# Substitutions in a nanobody against acylphosphatase

Target, acylphosphatase from Beijerinckiaceae: MSERALHVRVTGRVQGVNYRNFTVTAARGLAVEGWVRNCEDGSVEAALRGPGQALSDLIGIMRKGPPQGQVDDLEVRSADHGAAAEPPRDAYVF

Starting nanobody, numbered sequentially along the chain: QVQLQESGGGLVQAGGSLRLSCAASGSISSDDPMGWYRQAPGKQREFVAISLFGYGFYAGSVKGRFTISRDNAKNTVYLQMNSLEPEDTAVYYCNVVQGRVPYWGQGTQVTVSA

Backbone model:
């Protein structure tokens, strides 16, 4: 009912540290749908869809990140609902 | 395939503590997230805590008061609930997610009296 769609970009030591799998596992535990991928500039981006509270909880988890990584910044923007349903070819889908 | 059994619920006065347990039977991995959710009468089930990659994560309303822990050797997750308030009254459910499939326990009642 109250579904939101968000785009997230994460910077820091976030590639090569299991960040994508960490995100997939967390999203599935909270029943958030979407995808996450590594960007060529070293950042990670995700498109998320779900109830607003579940998205807020997931974003909190993503700010922590996996123990091998270090999140320097996490930027959130509103997104079109279709963005989460149309993953890029190299994305991990959840 | 996976069955979950919660225990530890009960009646407690405000300010008190309870510890919930949830034992999983069946084959689960330490990488499968396990968590706690709750449902008060007339409300939707809400997230409480999740154990993920050795971390615990919490809903804002319980952060600082509740602690999730996990014993992978026993396939058991715990929820230590301190400084309980009447607003914490709910049926508490444990779950584990394997892939996209959630498995849920039957729930345990927690009642916090003023």
């Amino acid at each position: 009912m109250s579904e939101r769609a968000l785009h997230v970009r994460v910077t820091g030591r976030v590639q090569g540290v299991n960040y994508r799998n960490f995100t997939v596992t967390a999203a599935r535990g909270l029943a958030v749908e979407g995808w996450v991928r590594n960007c060529e500039d070293g950042s990670v981006e995700a498109a998320l869809r779900g109830p607003g509270q579940a998205l807020s909880d997931l974003i909190g988890i993503m700010r922590k990140g996996p123990p091998q990584g270090q999140v320097d910044d996490l930027e959130v923007r509103s997104a079109d609902h279709g963005a989460a349903a149309e993953p890029p070819r190299d994305a991990y889908v959840f | 395939q996976v069955q979950l059994q919660e225990s530890g619920g009960g009646l407690v006065q405000a300010g008190g503590s309870l510890r919930l347990s949830c034992a999983a039977s069946g084959s689960i991995s330490s990488d499968d997230p396990m968590g706690w959710y709750r449902q008060a009468p007339g409300k939707q089930r809400e997230f409480v805590a999740i154990s993920l990659f050795g971390y615990g994560f919490y809903a804002g309303s319980v952060k600082g008061r509740f602690t999730i822990s996990r014993d992978n050797a026993k396939n058991t997750v715990y929820l230590q609930m301190n400084s309980l308030e009447p607003e914490d009254t709910a049926v508490y459910y444990c779950n584990v997610v394997q892939g996209r499939v959630p498995y849920w326990g039957q729930g345990t009642q927690v009642t916090v009296s003023a």

Every structure and binding effect described here is computed rather than measured.

## Val97 to Glu

Val97 to Glu is evaluated for its effect on binding, and the prediction is strongly unfavorable. In CDR3, Val97 rests against target Arg28. Glutamate might seem a natural partner for arginine, but the candidate cannot be placed reliably, suggesting that nonpolar contact matters more here.

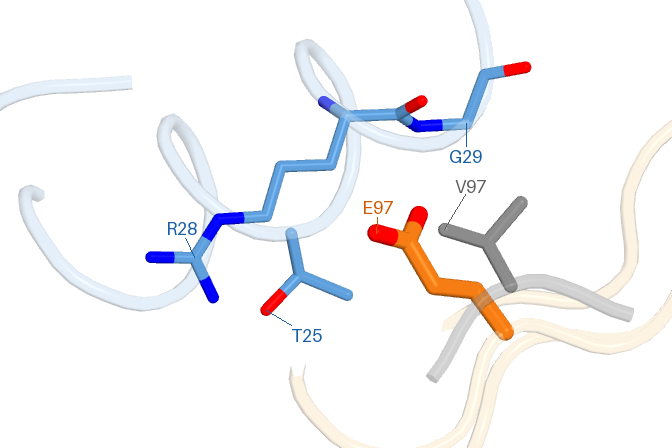
Val97 to Glu near target Arg28 and Gly29, with the old side chain gray, the new one orange and target residues blue. The close-ups each come from a single predicted structure, whose polar contacts are dashed; the discussion ignores those that don't recur across predictions.

## Asp31 to Asn, Pro33 to Ser, Val97 to Leu

Computationally, this candidate binds better than the starting design and becomes the parent sequence. Leu97 preserves the Arg28 contact. In CDR1, position 31 still only grazes target Thr25, and Ser33 loosens proline's contact with it. Binder Phe53 gains target Pro66, but no single substitution can be credited.

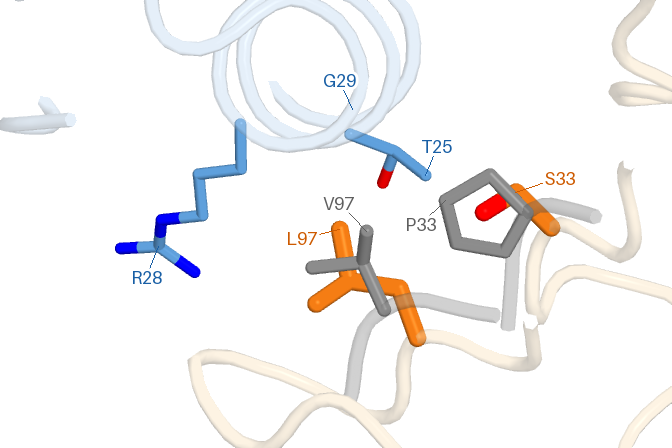
Val97 to Leu and Pro33 to Ser near target Thr25 and Arg28.

## Leu52 to Ile, Phe53 to Pro, Phe57 to Gln, Arg100 to Phe

The predicted hold on the target is far looser after these changes. The parent's CDR2 residues 52, 53 and 57 surround target Phe22, while Arg100 hydrogen-bonds to the backbone of target Val93. No dependable complex emerges, plausibly because two aromatic rings are lost together.

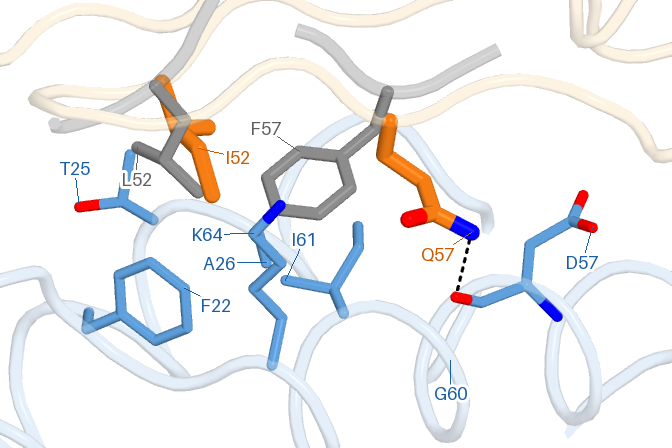
Leu52 to Ile and Phe57 to Gln near target Phe22 and Ile61.

## Ser33 to Pro

With proline restored, the binder is predicted to bind about as tightly, so the parent sequence stays. Pro33 meets target Thr25 more fully, perhaps offset by losing the Phe53 contact with target Pro66 and the Gly99 backbone hydrogen bond to target Arg28.

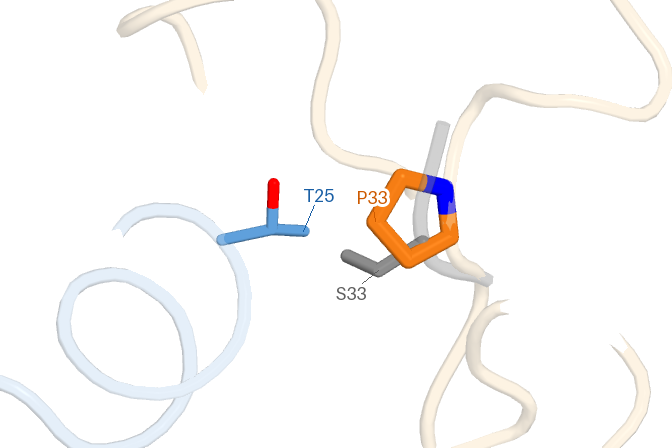
Ser33 to Pro beside target Thr25.

## Ser33 to Arg, Phe57 to Leu, Leu97 to Tyr, Arg100 to Lys

The computed verdict on this combination is strongly unfavorable. Arg33 adds hydrogen bonds to the target's helical backbone, and Tyr97 keeps the Arg28 contact. However, Leu57 no longer reaches target Lys64, and Lys100 loses the bond to target Val93. New hydrogen bonds evidently do not guarantee a gain.

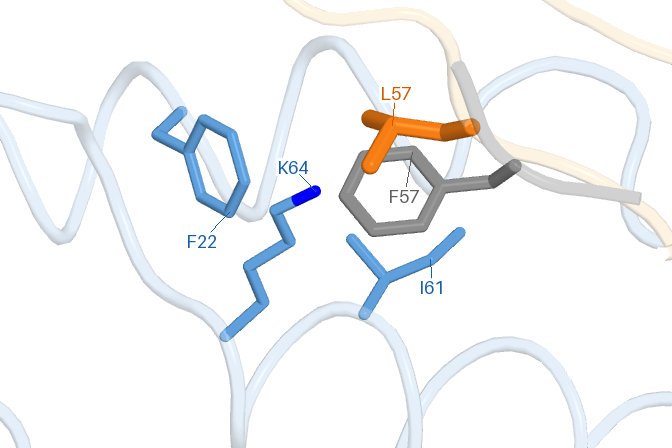
Phe57 to Leu near target Phe22, Ile61 and Lys64.

## Tyr55 to Leu

Computationally, the Leu55 binder performs comparably to the parent sequence, which is retained. This CDR2 position keeps target Lys64 but gives up Pro66 and Pro67, so the tyrosine ring appears dispensable.

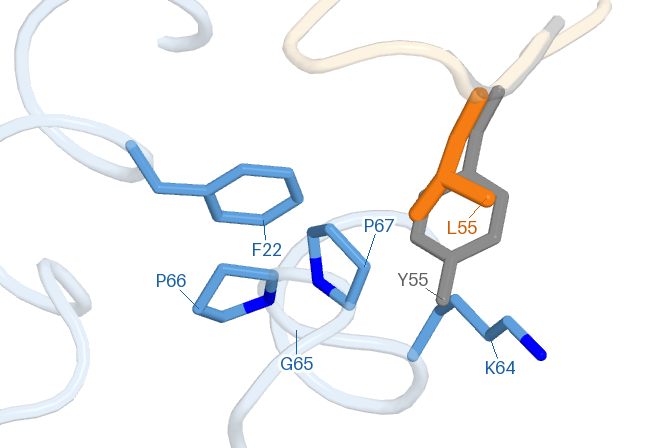
Tyr55 to Leu near target Lys64, Pro66 and Pro67.

## Leu52 to Phe, Phe53 to Gln, Phe57 to Ile, Arg100 to Ile

These changes leave the modelled grip much weaker, with no trustworthy binding orientation. Phe53 and Phe57 both touch target Phe22 in the parent, and removing their rings may undermine that hydrophobic cluster. Individual effects cannot be separated.

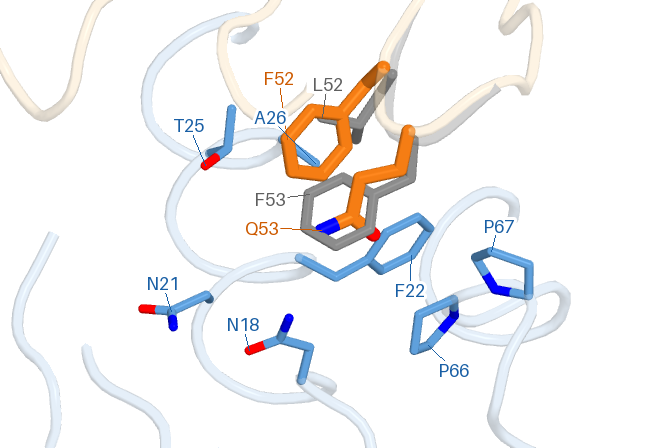
Phe53 to Gln and Leu52 to Phe, laid onto the parent's pose near target Phe22 and Thr25.

## Phe53 to Trp, Gly99 to Tyr, Arg100 to Gln

With these substitutions, predicted binding is about equally tight, and the parent sequence stands. Trp53 retains target Phe22 and trades Pro66 for Gln68. Tyr99 makes no lasting contact. Gln100 gives up the Val93 bond but removes a positive charge near target Arg28 and hydrogen-bonds to Thr25 and Arg28, which may compensate.

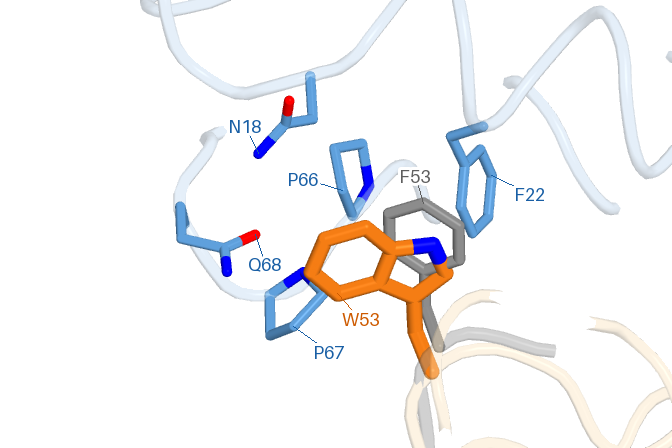
Phe53 to Trp near target Phe22, Pro67 and Gln68.

## Leu52 to Phe

Evaluated alone, Leu52 to Phe is predicted to be favorable, and this candidate becomes the parent sequence. Like leucine, the ring touches target Phe22, Thr25 and Ala26, but it probably covers this helical surface more completely. Binder Tyr55 also gains Phe22, and Arg100 gains target Phe94, although Gly99 loses its hydrogen bond.

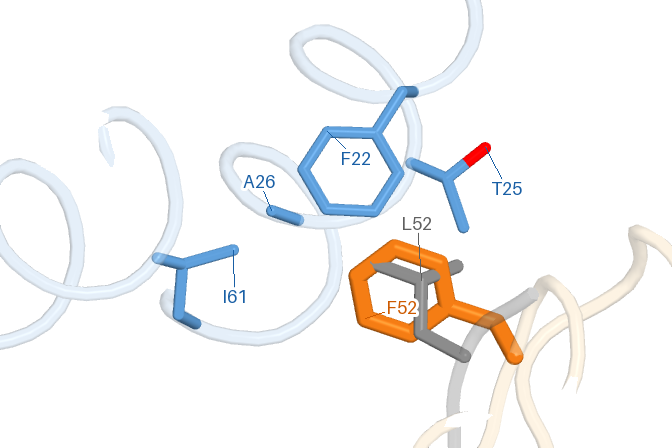
Leu52 to Phe beside target Phe22, Thr25 and Ala26.

## Ser33 to Thr, Phe53 to Tyr, Gly99 to Ile, Arg100 to Gln

Computationally, this candidate binds far worse than the parent sequence and finds no reliable placement. Phe53's contacts with target Asn21 and Phe22 and Arg100's with Phe94 are at stake. Gln100 was tolerated in another combination, so the cause remains unclear.

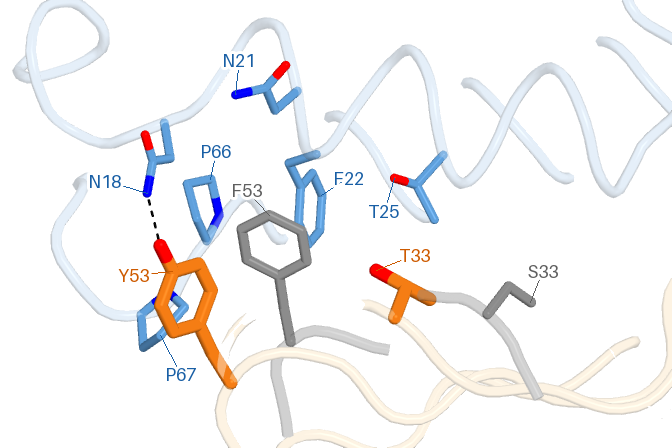
Phe53 to Tyr and Ser33 to Thr near target Phe22 and Thr25.

## Phe57 to Tyr

This change loosens the predicted hold. Tyr57 still touches target Phe22, Ile61 and Lys64, and adds a hydrogen bond to the Gly65 backbone. Meanwhile, binder Tyr55 loses Phe22, and Arg100 loses target Val93 and Phe94. Accommodating the hydroxyl may shift the binder at a net cost.

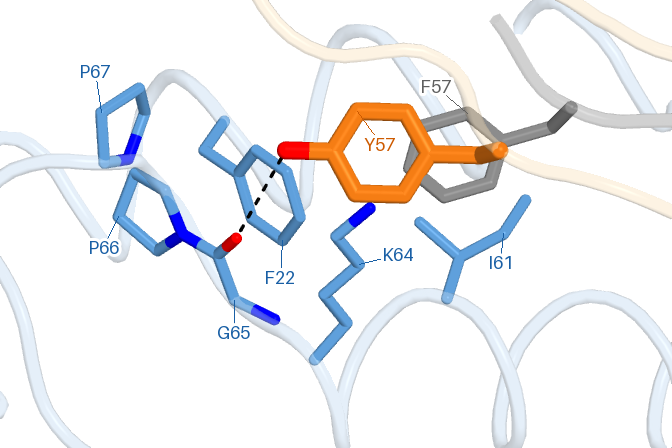
Phe57 to Tyr near target Phe22, Lys64 and Gly65.

## Ser33 to Pro, Tyr55 to Leu, Leu97 to Val, Pro102 to Arg

With these substitutions, the binder is predicted to bind more tightly and becomes the parent sequence. In CDR3, Pro102 had no stable contact, whereas Arg102 hydrogen-bonds to the backbone of target Arg28 and Gly29. Pro33 and Val97 also reach Gly29, Leu55 keeps Phe22 and Pro67, and Phe53 moves toward Thr25. Arginine suits exposed carbonyls near a helix end, making it a plausible contributor, though it is not tested alone.

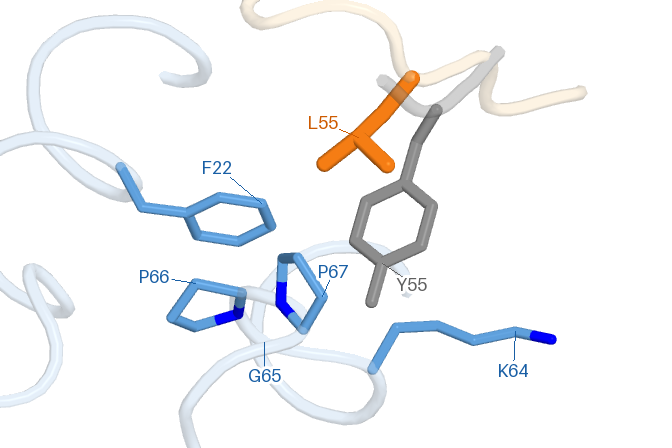
Tyr55 to Leu near target Phe22 and Pro67.

## Ser30 to Gly, Asn31 to Asp, Leu55 to Val, Phe57 to Tyr

The prediction for this set is strongly unfavorable. Positions 30 and 31 remain peripheral. The shorter Val55 loses target Phe22 and only brushes Pro67, probably compounding the cost of Tyr57, which again bonds to target Gly65.

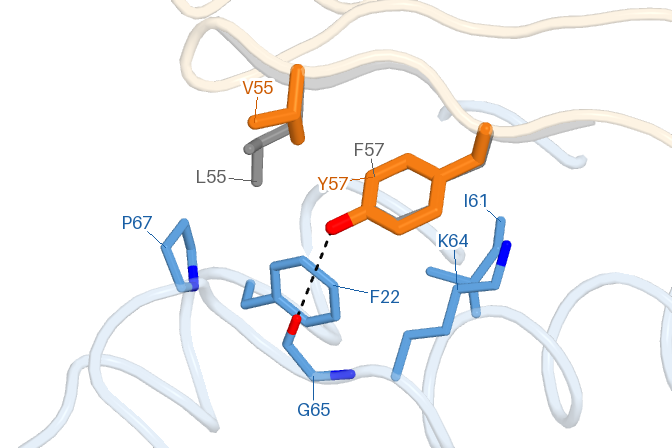
Phe57 to Tyr and Leu55 to Val near target Phe22, Gly65 and Pro67.

## Ile50 to Pro

Computationally, the Pro50 binder compares very poorly with the parent sequence. Ile50, at the start of CDR2, lies against target Gly29, and the candidate has no credible docked position. Proline lacks a backbone NH and may distort the supporting strand.

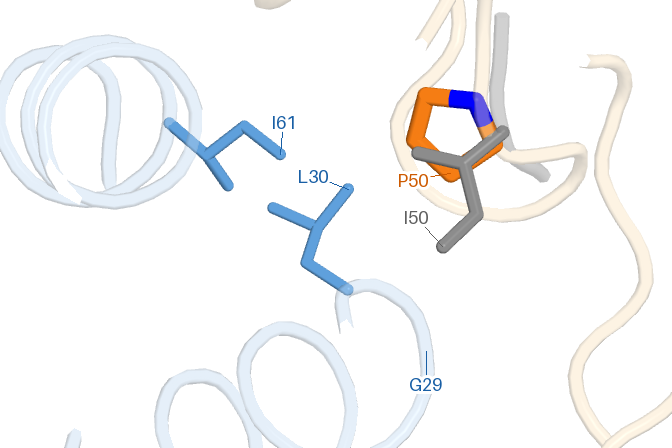
Ile50 to Pro, laid onto the parent's pose near target Gly29 and Leu30.

## Phe53 to Tyr, Leu55 to Phe, Arg100 to Gly

The expected hold is much looser after these changes, and the complex is uncertain. Glycine removes the side chain that met target Phe94, while bulkier residues at 53 and 55 might crowd the surface around target Phe22.

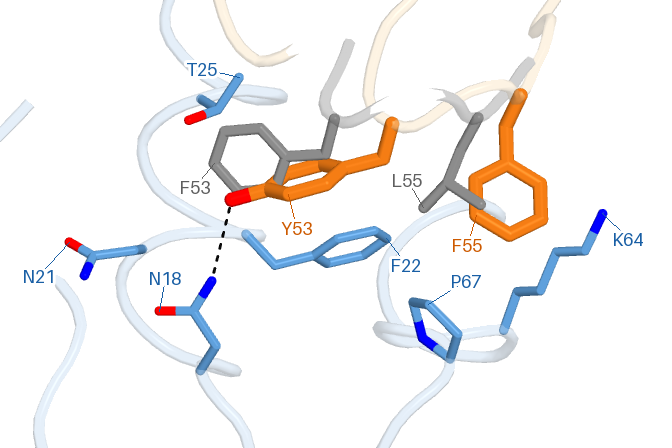
Phe53 to Tyr and Leu55 to Phe near target Asn21, Phe22 and Pro67.

## Phe53 to Ile

With Ile53, the binder is predicted to bind less tightly. Isoleucine touches target Phe22 instead of Asn21 and Thr25, and binder Leu55 loses Phe22. A flat ring seems to cover this helix better than a branched chain.

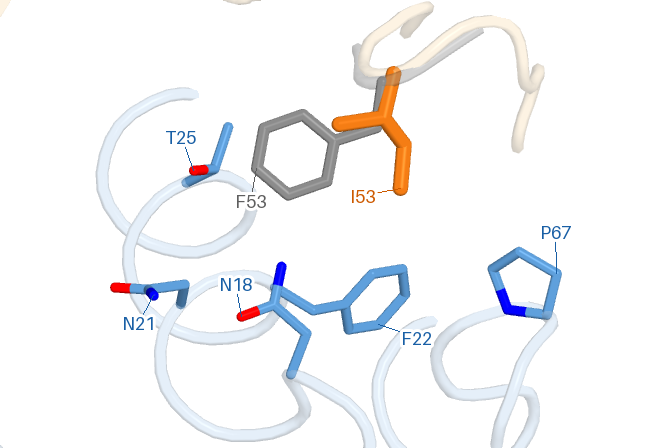
Phe53 to Ile near target Asn21, Phe22 and Thr25.

## Phe53 to Thr, Phe57 to Ile, Arg100 to Trp

The computed effect is strongly unfavorable, and the binder's placement is unresolved. Two CDR2 rings again disappear together. Tryptophan would remove the like-charge pairing with target Arg28, but no rescue is evident.

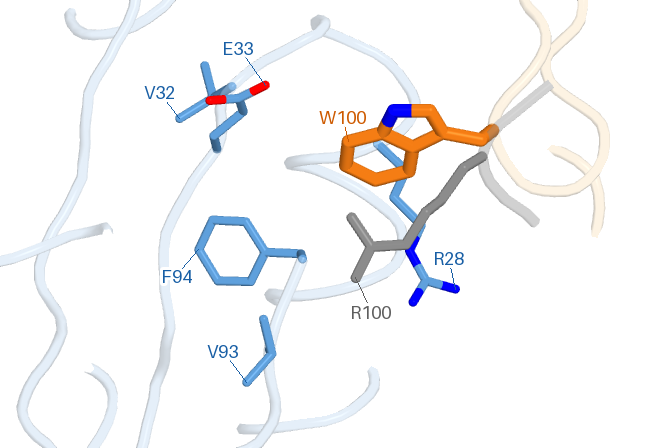
Arg100 to Trp near target Arg28, Val93 and Phe94.

## Pro33 to Glu, Ile50 to Gln, Arg102 to Thr

Computationally, this candidate binds far worse, without a convincing complex. All three original residues meet target Gly29. Polar groups at 33 and 50 may be costly to bury, and threonine is probably too short to reproduce Arg102's hydrogen bonds.

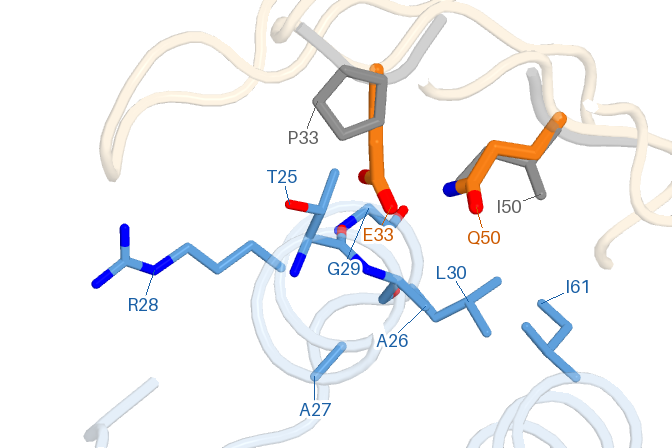
Pro33 to Glu and Ile50 to Gln, laid onto the parent's pose near target Thr25 and Gly29.

## Phe57 to Tyr, Gly99 to Phe, Arg100 to Tyr

These changes greatly weaken the predicted hold and leave the orientation undetermined. Tyr57 was already unfavorable alone, and added rings near target Arg28 and Phe94 may be hard to accommodate.

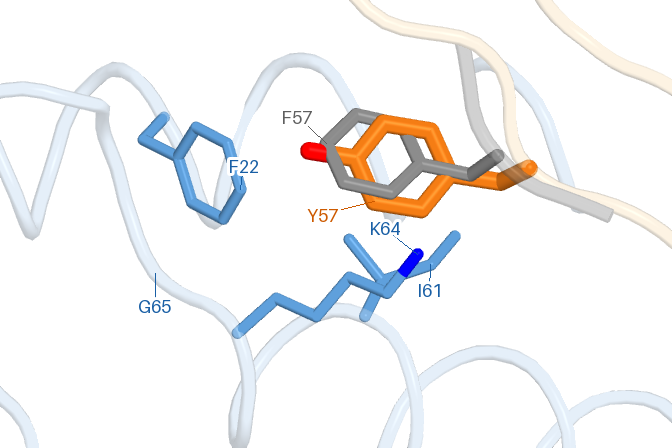
Phe57 to Tyr near target Phe22, Ile61 and Lys64.

## The final design

The best design overall is: QVQLQESGGGLVQAGGSLRLSCAASGSISSNDPMGWYRQAPGKQREFVAISFFGLGFYAGSVKGRFTISRDNAKNTVYLQMNSLEPEDTAVYYCNVVQGRVRYWGQGTQVTVSA

It carries Asp31 to Asn, Leu52 to Phe, Tyr55 to Leu and Pro102 to Arg. Its interface is modelled with confidence, and its predicted binding is far better than the starting nanobody's.

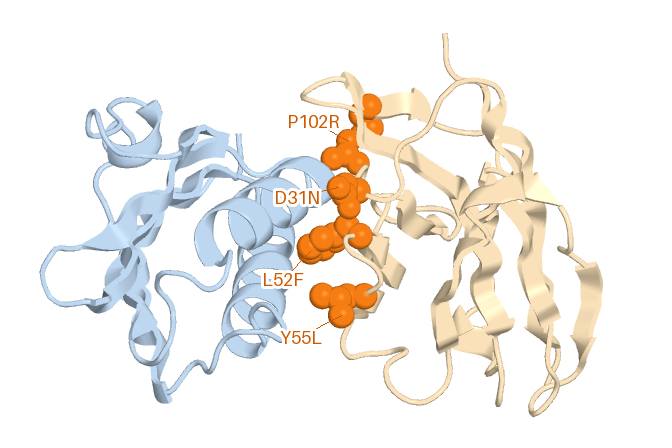
The final complex, with the target pale blue, the binder pale orange and substituted side chains as orange spheres.

## What the target wants

The predictions favor a hydrophobic CDR2 around target Phe22, Thr25 and Ile61: phenylalanine at binder positions 52, 53 and 57, with leucine or tyrosine at 55. Only Phe52 shows a gain in isolation.

Around target Arg28 and Gly29, they favor nonpolar Ile50 and Val97 or Leu97, with proline or serine at 33. Arg102 and framework Tyr37 supply hydrogen bonds to the target backbone, while framework Phe47 covers target Leu30 and Asp57. Arg100 reaches target Phe94 despite the nearby like charge, though glutamine is tolerated in one combination.

The substitutions to avoid, on these predictions, are Glu97, Pro50, Ile53 and Tyr57, along with removing the rings at 53 and 57 together. An added hydrogen bond seems worthwhile only when the surrounding nonpolar fit survives.